Side-chain choices in a nanobody against Q9FT69

The target is the protein with UniProt accession Q9FT69, represented by this sequence: LSTWVAHKDCLVLAATGSGKSLCFQIPALLTGKVVVVISPLISLMHDQCLKLSRHKVSACFLGSGQLDNCIEEKAMQGMYQIIYVCPETVVRLIKPLQKLAKTHGIALFAIDEAHCVSKWGHDFRPHYRKLSVLRENFCASNLEFLEYDVPIMALTATATVNVQEDILESLHLSKET

The starting binder is a nanobody (VHH) of 121 residues: QLQLVETGGGLVKPGGSLRLSCVVSGFTFSSYNMAWVRQAPGKELEWVSAIRPSGGRIQYKDSVKGRFTISTDNAKNTLYLQMSSLKPEDTAVYYCARYSKDYMRTILDYWGQGTQVTVSS

Predicted complex (target, then binder):
Amino acid sequence: LSTWVAHKDCLVLAATGSGKSLCFQIPALLTGKVVVVISPLISLMHDQCLKLSRHKVSACFLGSGQLDNCIEEKAMQGMYQIIYVCPETVVRLIKPLQKLAKTHGIALFAIDEAHCVSKWGHDFRPHYRKLSVLRENFCASNLEFLEYDVPIMALTATATVNVQEDILESLHLSKET
Amino acid sequence: QLQLVETGGGLVKPGGSLRLSCVVSGFTFSSYNMAWVRQAPGKELEWVSAIRPSGGRIQYKDSVKGRFTISTDNAKNTLYLQMSSLKPEDTAVYYCARYSKDYMRTILDYWGQGTQVTVSS
């Protein structure tokens, strides 16, 4: 959390069930800005949205598994505090998300299950390797309305040193401190 | 009154088949997306499948894809889940549920009572 307050990227290594998702949920609540969460599976995103309904946090999921065409439109209009999105869909939505960052603010991008970027991990998913575009498209040098780069938070429960290094390199995250 | 009633659960051996039904009333069935959600003993709720009755678009959880088939009969206001090649890990209470229109309060706003499926040798 302190890394997010300093507007820096981070890698969160925490066991399943340790409250890892709070790391991106708290910034949404504290700032009133949108948090975008990248997740590898429709079922995981759906289950997370179901859990958040119990806590009065507005959330949605976007991707090929979203059967309601209106939800994406509403999400880009700022109706949801937390937007779960699959890797391929976030790439398609870069321009609408830049507009959302201007109108409502994006507090951070959370890349859940970040070990999926690594071929050395147990759950490699090729679309995760494309997520470096988030750094490129949400930095202050490219978007004049931003005072700081939008932070990227990578989260995983399972990562050897090799997988951790692959995450940092593949996602272009800062190695400083 | 708005109602969702599941039937068709039961005890089945591994590799067997069951067909779950969910009869709905009190709303325009074709206007809402519908889901099957299950809960195994001591586990969290787990989304299984979803369908848009008006457009026929369908989604499955990866672990059931190729084994389960979701469908509707719009004239009968009935949602189905055909389950085949059942495994012990499919043992759960299966619920049908309706998606809300805007997700603001909850993603699934009405639920049935559930029907038990037990897969055991």
């Amino acid at each position: 959390l302190s890394t997010w307050v300093a507007h820096k990227d981070c890698l969160v290594l925490a066991a399943t069930g340790s409250g890892k998702s709070l790391c991106f949920q708290i910034p949404a609540l504290l700032t009133g800005k949108v948090v975008v969460v990248i997740s590898p599976l429709i079922s995981l995103m759906h289950d997370q949205c179901l859990k958040l309904s119990r806590h009065k946090v507005s959330a949605c999921f976007l991707g090929s598994g979203q059967l309601d065409n209106c939800i994406e439109e509403k999400a880009m209009q700022g109706m949801y505090q937390i937007i779960y999105v699959c890797p391929e869909t976030v790439v398609r939505l870069i321009k609408p998300l830049q507009k959302l960052a201007k109108t409502h603010g994006i507090a951070l991008f959370a890349i859940d299950e970040a070990h999926c970027v690594s071929k050395w991990g147990h759950d490699f998913r090729p679309h995760y390797r494309k997520l470096s575009v988030l750094r490129e498209n949400f930095c202050a040098s490219n978007l004049e309305f931003l005072e700081y780069d939008v932070p990227i938070m990578a989260l995983t429960a399972t990562a050897t040193v090799n997988v951790q290094e692959d995450i940092l390199e593949s996602l272009h995250l800062s190695k400083e401190t | 009154q708005l109602q969702l009633v599941e039937t068709g659960g039961g005890l089945v051996k591994p590799g067997g088949s069951l067909r779950l039904s969910c009869v709905v009333s009190g709303f325009t069935f074709s206007s809402y997306n519908m889901a099957w959600v299950r809960q195994a003993p001591g586990k969290e709720l787990e989304w299984v499948s979803a369908i848009r009755p008006s457009g026929g678009r369908i989604q499955y959880k990866d672990s059931v894809k190729g084994r389960f088939t979701i469908s509707t009969d719009n004239a009968k206001n009935t949602l189905y889940l055909q389950m085949s090649s059942l495994k012990p890990e499919d043992t759960a209470v299966y619920y049908c549920a309706r998606y809300s229109k805007d997700y603001m309060r909850t993603i699934l706003d009405y639920w049935g009572q559930g029907t038990q499926v037990t897969v055991s040798s």

The site combines a target helix bearing His46 and Leu50, a strand bearing Phe61, a loop from Ser64 to Asn69, and nearby Ile71 and Tyr80. The nanobody meets the loop with CDR1 and CDR2, and the helix with framework residues, while CDR3 reaches from the helix to Tyr80. Numbering is sequential along each chain and follows no antibody scheme.

All structures and binding effects here are computed rather than measured. Each candidate is made from the template, the best design so far, and compared with it.

Candidate 1. In terms of predicted binding, Asn33Leu is a large step backward from the template. Asn33 in CDR1 rests against target Leu67, and with leucine in its place no reliable complex is obtained. A hydrophobic neighbor might seem to suit Leu67, so the result suggests that asparagine's shape or polarity matters.

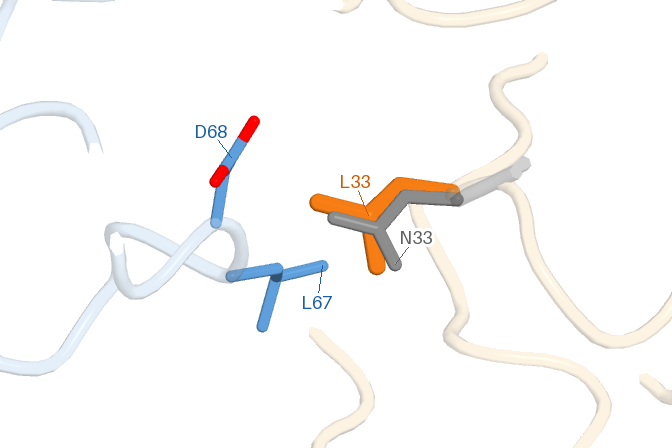
Asn33Leu is shown beside target Leu67 and Asp68, with the old side chain gray, the new one orange and target residues blue. Each close-up shows one of several predicted models, with close polar atoms joined by dashes; the discussion ignores those that don't recur across predictions.

Candidate 2. For the Ala50Gly variant, modeled binding to the target probably deteriorates. The methyl group of Ala50 in CDR2 only grazes target Leu67, yet without it the binder cannot be placed with confidence. Glycine may leave a gap or loosen the backbone.

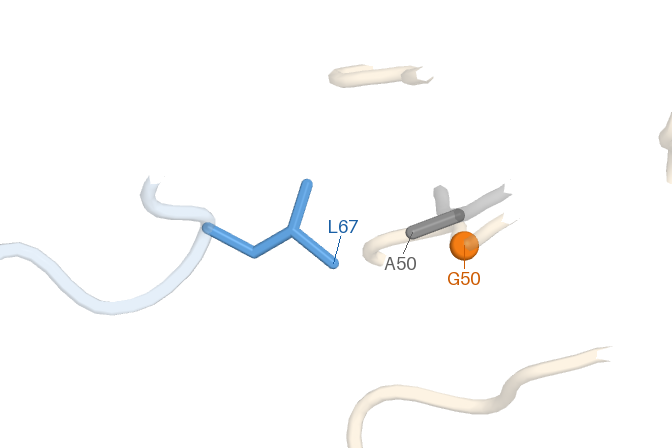
Ala50Gly is shown beside target Leu67.

Candidate 3. When Ala50Ser is modeled, the complex is stabilized. Serine keeps the light contact with target Leu67 and also brushes His46, whose polar ring may suit a hydroxyl neighbor. Elsewhere, binder Glu44 meets target Lys51, and binder Tyr103 trades target Cys60 for a hydrogen bond to Asp68, while some other contacts lapse. The benefit may therefore be partly indirect. Ser50 enters the template.

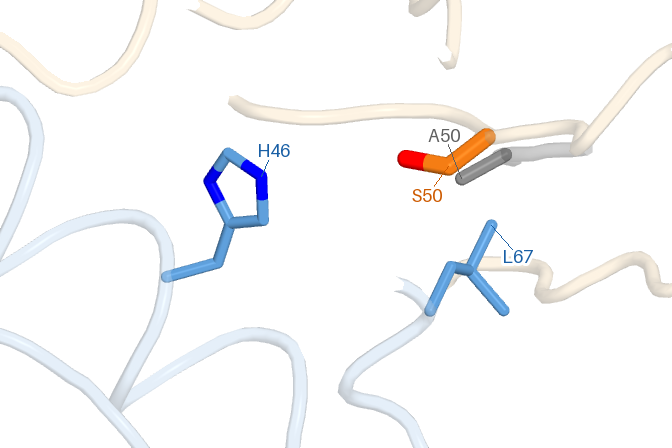
Ala50Ser is shown with target His46 and Leu67.

Candidate 4. The predicted outcome for Leu108Phe, with the template as the point of comparison, is a large loss. Leu108 in CDR3 lies against Leu50 of the target helix, whereas the mutant has no dependable binding arrangement. A larger, rigid ring may not fit where two leucines meet.

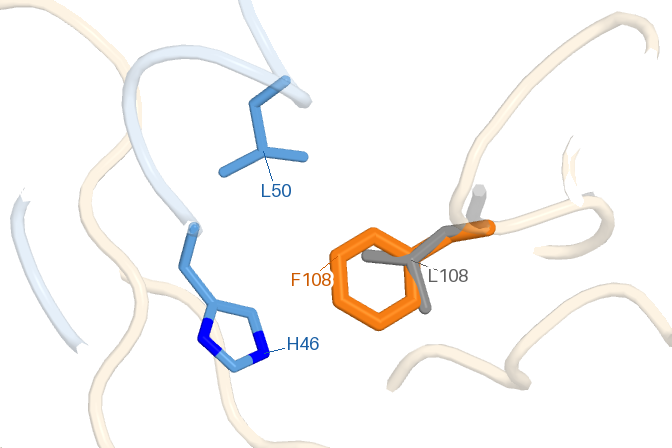
Leu108Phe is shown with target His46 and Leu50.

Candidate 5. Consider Gln59His/Tyr103Met, which is predicted to hurt binding badly. In the template, Gln59 in CDR2 contacts target Gly65, while Tyr103 in CDR3 hydrogen-bonds to target Asp68 and lies against Cys70, Ile71 and Lys74. Methionine lacks both the ring and the hydroxyl, but the mutant complex is too uncertain to interpret, and either mutation could be responsible.

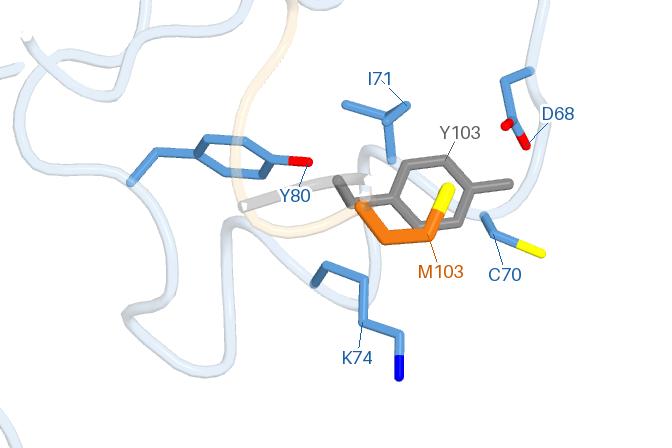
Tyr103Met is shown with target Asp68, Cys70, Ile71, Lys74 and Tyr80.

Candidate 6. In short, Gln59Asn/Tyr103Trp is expected to bind better. Asn59 keeps the contact with target Gly65 and adds a hydrogen bond to its backbone. Trp103 gives up tyrosine's bond to target Asp68 and settles among Cys60, Phe61, Gln66, Ile71 and Tyr80, a largely hydrophobic patch that plausibly suits a broad indole ring. Binder Leu45 and Met104 also gain contacts with target Arg54 and Tyr80, respectively. The two mutations' contributions cannot be separated, and both are carried forward.

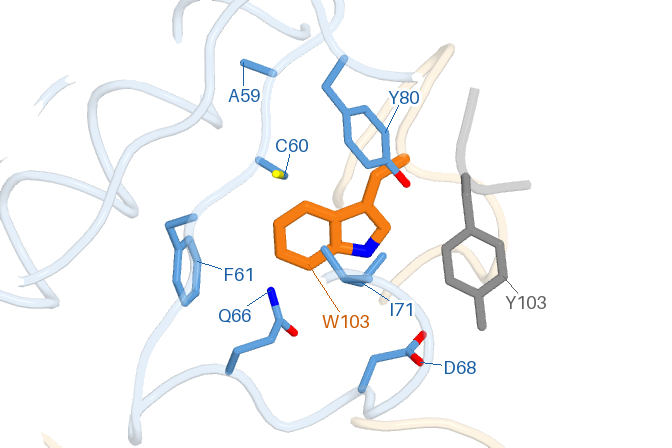
Tyr103Trp is shown amid target residues including Cys60, Phe61, Gln66, Asp68, Ile71 and Tyr80.

Candidate 7. In terms of computed binding, Asn33His falls far behind the template. Asparagine's contact with target Leu67 gives way to a poorly defined complex. Histidine can still form hydrogen bonds, so polarity alone appears insufficient, and its ring may be too bulky here.

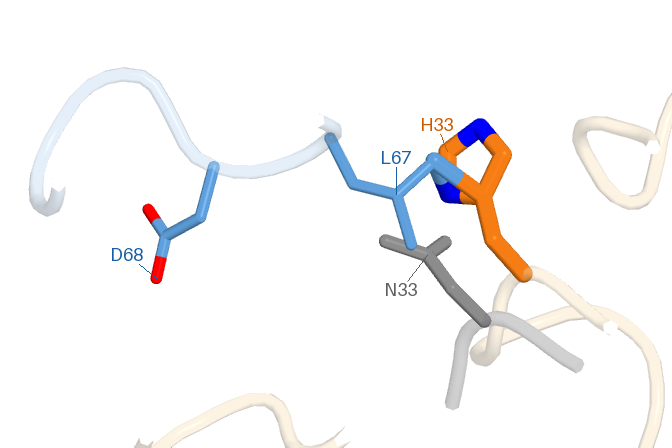
Asn33His is shown beside target Leu67 and Asp68.

Candidate 8. For the Arg52Phe/Arg57Leu variant, predicted binding deteriorates sharply. In the template, these CDR2 arginines hydrogen-bond to the target backbone, Arg52 at Leu67 and Arg57 at Ser64, and Arg57 also leans on Leu67. Neither hydrophobic replacement can make such side-chain bonds, which may explain why no convincing complex forms, although the cost of each is unknown.

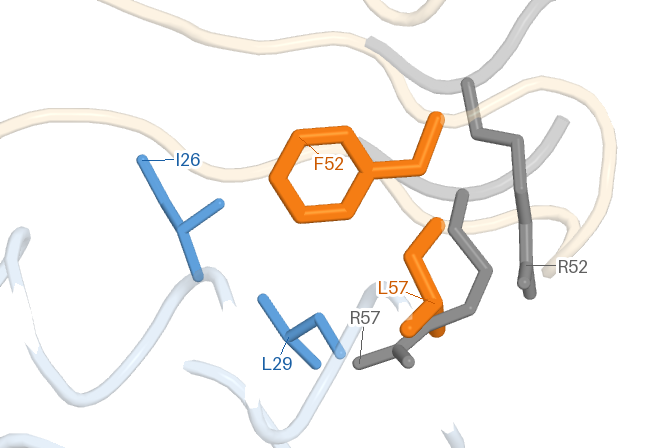
Arg52Phe/Arg57Leu is shown with target Ile26 and Leu29, the old binder overlaid on the new pose.

Candidate 9. When Trp103Met is modeled, the complex is strongly destabilized. Tryptophan presses against target Cys60, Phe61, Gln66, Ile71 and Tyr80, whereas methionine only skims Ala59, Gln66, Ile71 and Tyr80. Binder Thr106 also loses its hydrogen bond to target Ser53, and binder Arg105 approaches the similarly charged target Lys56. This single mutation suggests that a slender hydrophobic chain cannot replace the broad aromatic surface.

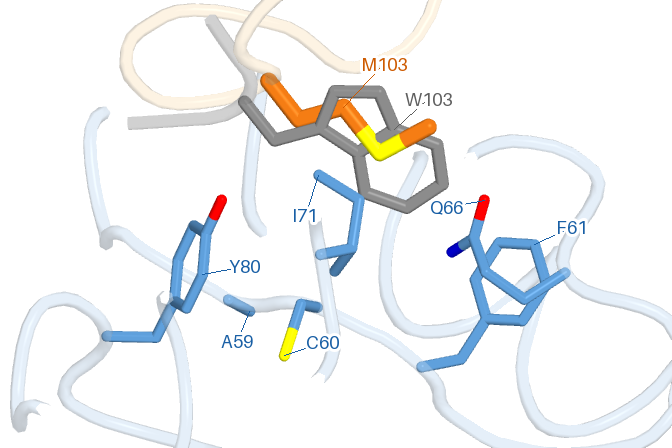
Trp103Met is shown with target Ala59, Cys60, Phe61, Gln66, Ile71 and Tyr80.

Candidate 10. Relative to the template, the computed outcome for Asn33Asp is a heavy loss. Aspartate nearly matches the shape of the asparagine lying against target Leu67, yet the binder's placement becomes unreliable. Repulsion from nearby target Asp68 is one possible cause. Taken with leucine and histidine, the result points to a preference for a compact, neutral amide.

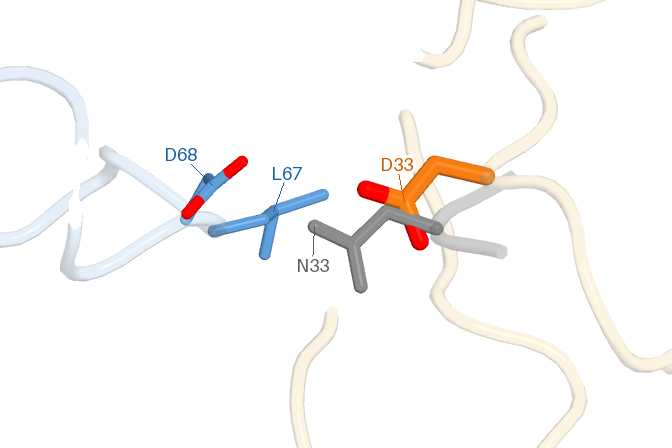
Asn33Asp is shown beside target Leu67 and Asp68.

Candidate 11. Consider Arg52Asn/Ile107Met, which is predicted to help binding. Asn52 loses arginine's hydrogen bond to the backbone of target Leu67 and retains only a glancing contact. In CDR3, Met107 preserves isoleucine's contacts with target Cys49 and Leu50 and its backbone hydrogen bond to Ser53, while adding His46 and Phe61. The longer, flexible chain may better fill the space between helix and strand, but neither mutation is tested alone. Both join the template.

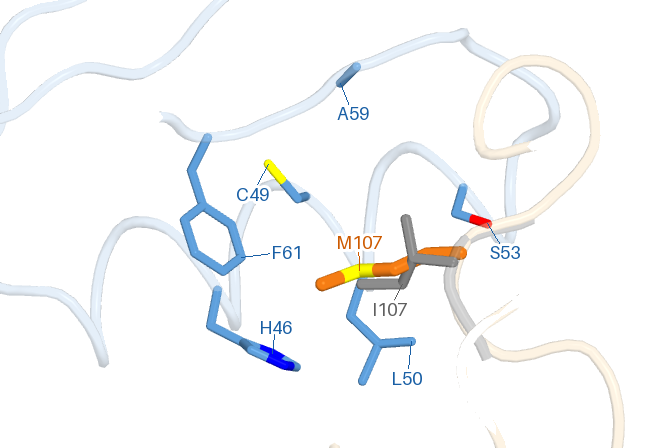
Ile107Met is shown with target His46, Cys49, Leu50, Ser53, Ala59 and Phe61.

Candidate 12. In short, Ser50Gly/Asn52Arg is expected to bind far worse. Gly50 loses serine's light contact with target His46, while Arg52 hydrogen-bonds to target Asn69 and the Leu67 backbone. Binder Asn33 and Tyr99 gain interactions with Leu67, but binder Arg57, Trp103 and Met104 lose packing against target Leu67, Gln66 and Met79, respectively. These mixed changes do not readily explain so large a loss, though glycine is also unfavorable alone in candidate 2.

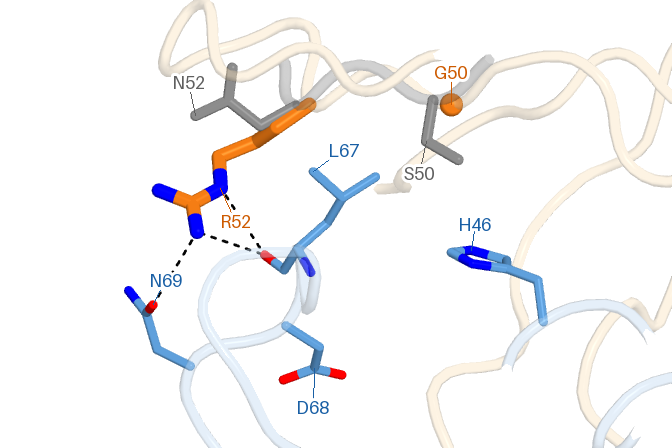
Ser50Gly/Asn52Arg is shown with target His46, Leu67, Asp68 and Asn69.

Candidate 13. In terms of predicted binding, Arg57Ser/Trp103Leu is a major step backward. In this template Arg57 hydrogen-bonds to the backbone of target Gln66 and lies along Leu67, while Trp103 covers the patch around target Phe61. The mutant yields no trustworthy complex. Serine may be too short to reach the loop and leucine too small for the patch, and either could account for the loss.

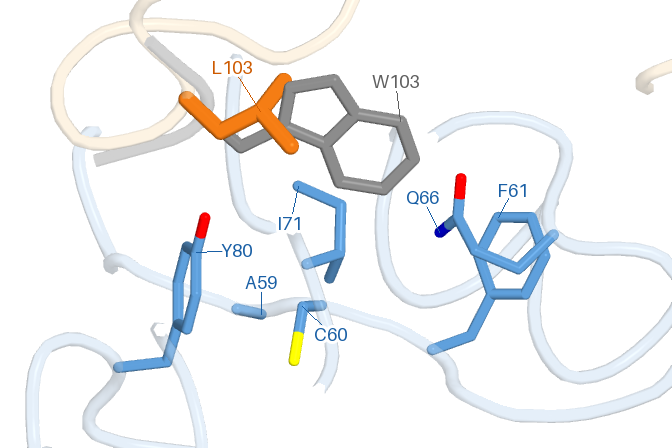
Trp103Leu is shown with target Ala59, Cys60, Phe61, Gln66, Ile71 and Tyr80.

Candidate 14. For the Asn52Arg/Leu108Glu variant, modeled binding deteriorates severely, leaving the binder's position unresolved. In the template, Asn52 grazes target Leu67 and Leu108 sits against target Leu50. Burying a carboxylate against leucine is generally costly, so Glu108 is a plausible cause. Arg52 cannot be excluded, since it also appears in candidate 12.

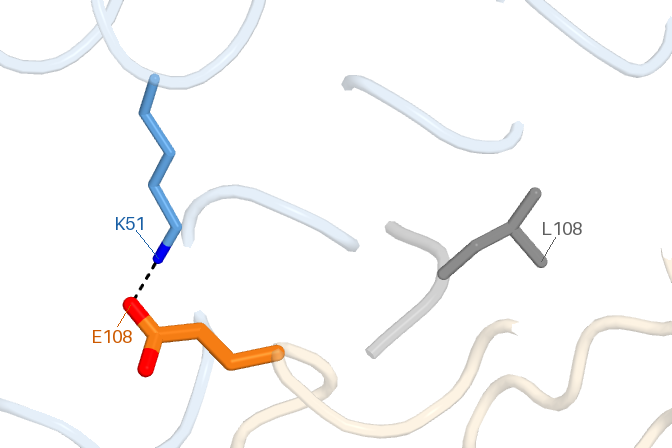
Leu108Glu is shown with target Lys51, the old binder overlaid on the new pose.

Candidate 15. When Ile51Trp/Trp103Arg is modeled, the complex is greatly destabilized and has no reliable geometry. Ile51 in CDR2 makes only marginal contact with target Leu67, and tryptophan there may crowd the nanobody's own fold. Arg103 would bring a charge to the largely hydrophobic target patch that Trp103 occupies. The two effects cannot be distinguished.

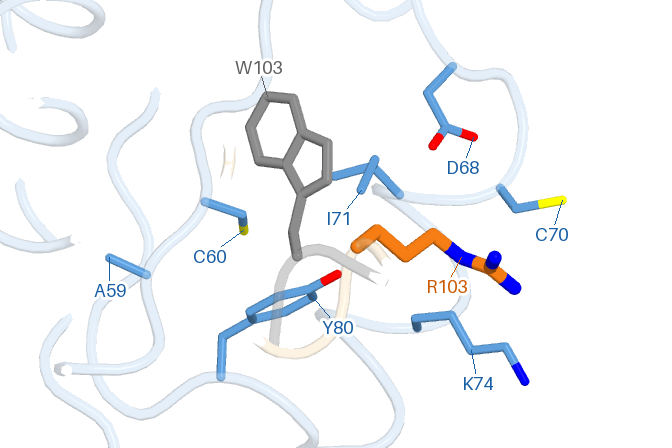
Trp103Arg is shown amid target residues including Cys60, Asp68, Ile71, Lys74 and Tyr80.

The best design overall is candidate 11, which differs from the start by Ala50Ser/Arg52Asn/Gln59Asn/Tyr103Trp/Ile107Met. It is predicted to bind far better than the starting nanobody, with moderate confidence in the modeled interface.

Its sequence is: QLQLVETGGGLVKPGGSLRLSCVVSGFTFSSYNMAWVRQAPGKELEWVSSINPSGGRINYKDSVKGRFTISTDNAKNTLYLQMSSLKPEDTAVYYCARYSKDWMRTMLDYWGQGTQVTVSS

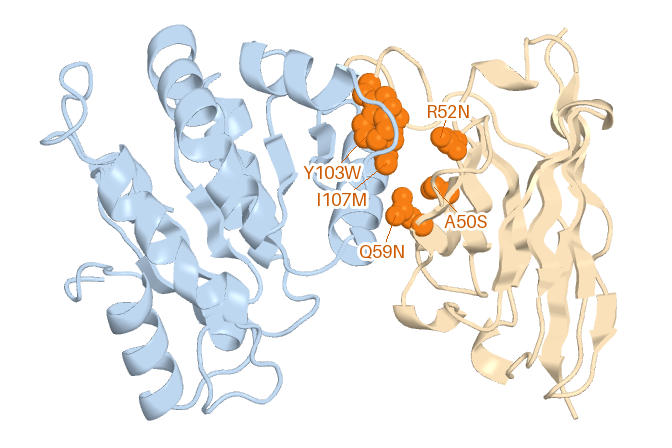
The final complex is shown with the target pale blue, the binder pale orange and the side chains that differ from the start as orange spheres.

Against this target, the predictions favor a CDR3 that covers hydrophobic surface with well-fitted side chains. These are a broad aromatic at binder position 103 for target Phe61, Ile71 and Tyr80, a flexible methionine at 107 between target His46 and Phe61, and a leucine at 108 against target Leu50. Binder Met104 extends the packing to target Met79, while Tyr99 and Thr106 hydrogen-bond to target His46 and Ser53. Framework Leu45, Trp47 and Trp111 line the target helix, and Glu44 forms a salt bridge with target Lys51, although these supporting positions are not varied.

Along the target loop, the predictions favor polar binder residues: asparagine at 33, serine at 50, and backbone hydrogen-bond partners such as Arg57 and Asn59. The evidence for Asn52, Asn59 and Met107 comes only from paired mutations. The predictions disfavor added bulk or negative charge at 33, glycine at 50, phenylalanine at 108 and methionine at 103. On the weaker evidence of pairs, they also argue against a charge at 108, other nonaromatic residues at 103, and the loss of Arg57.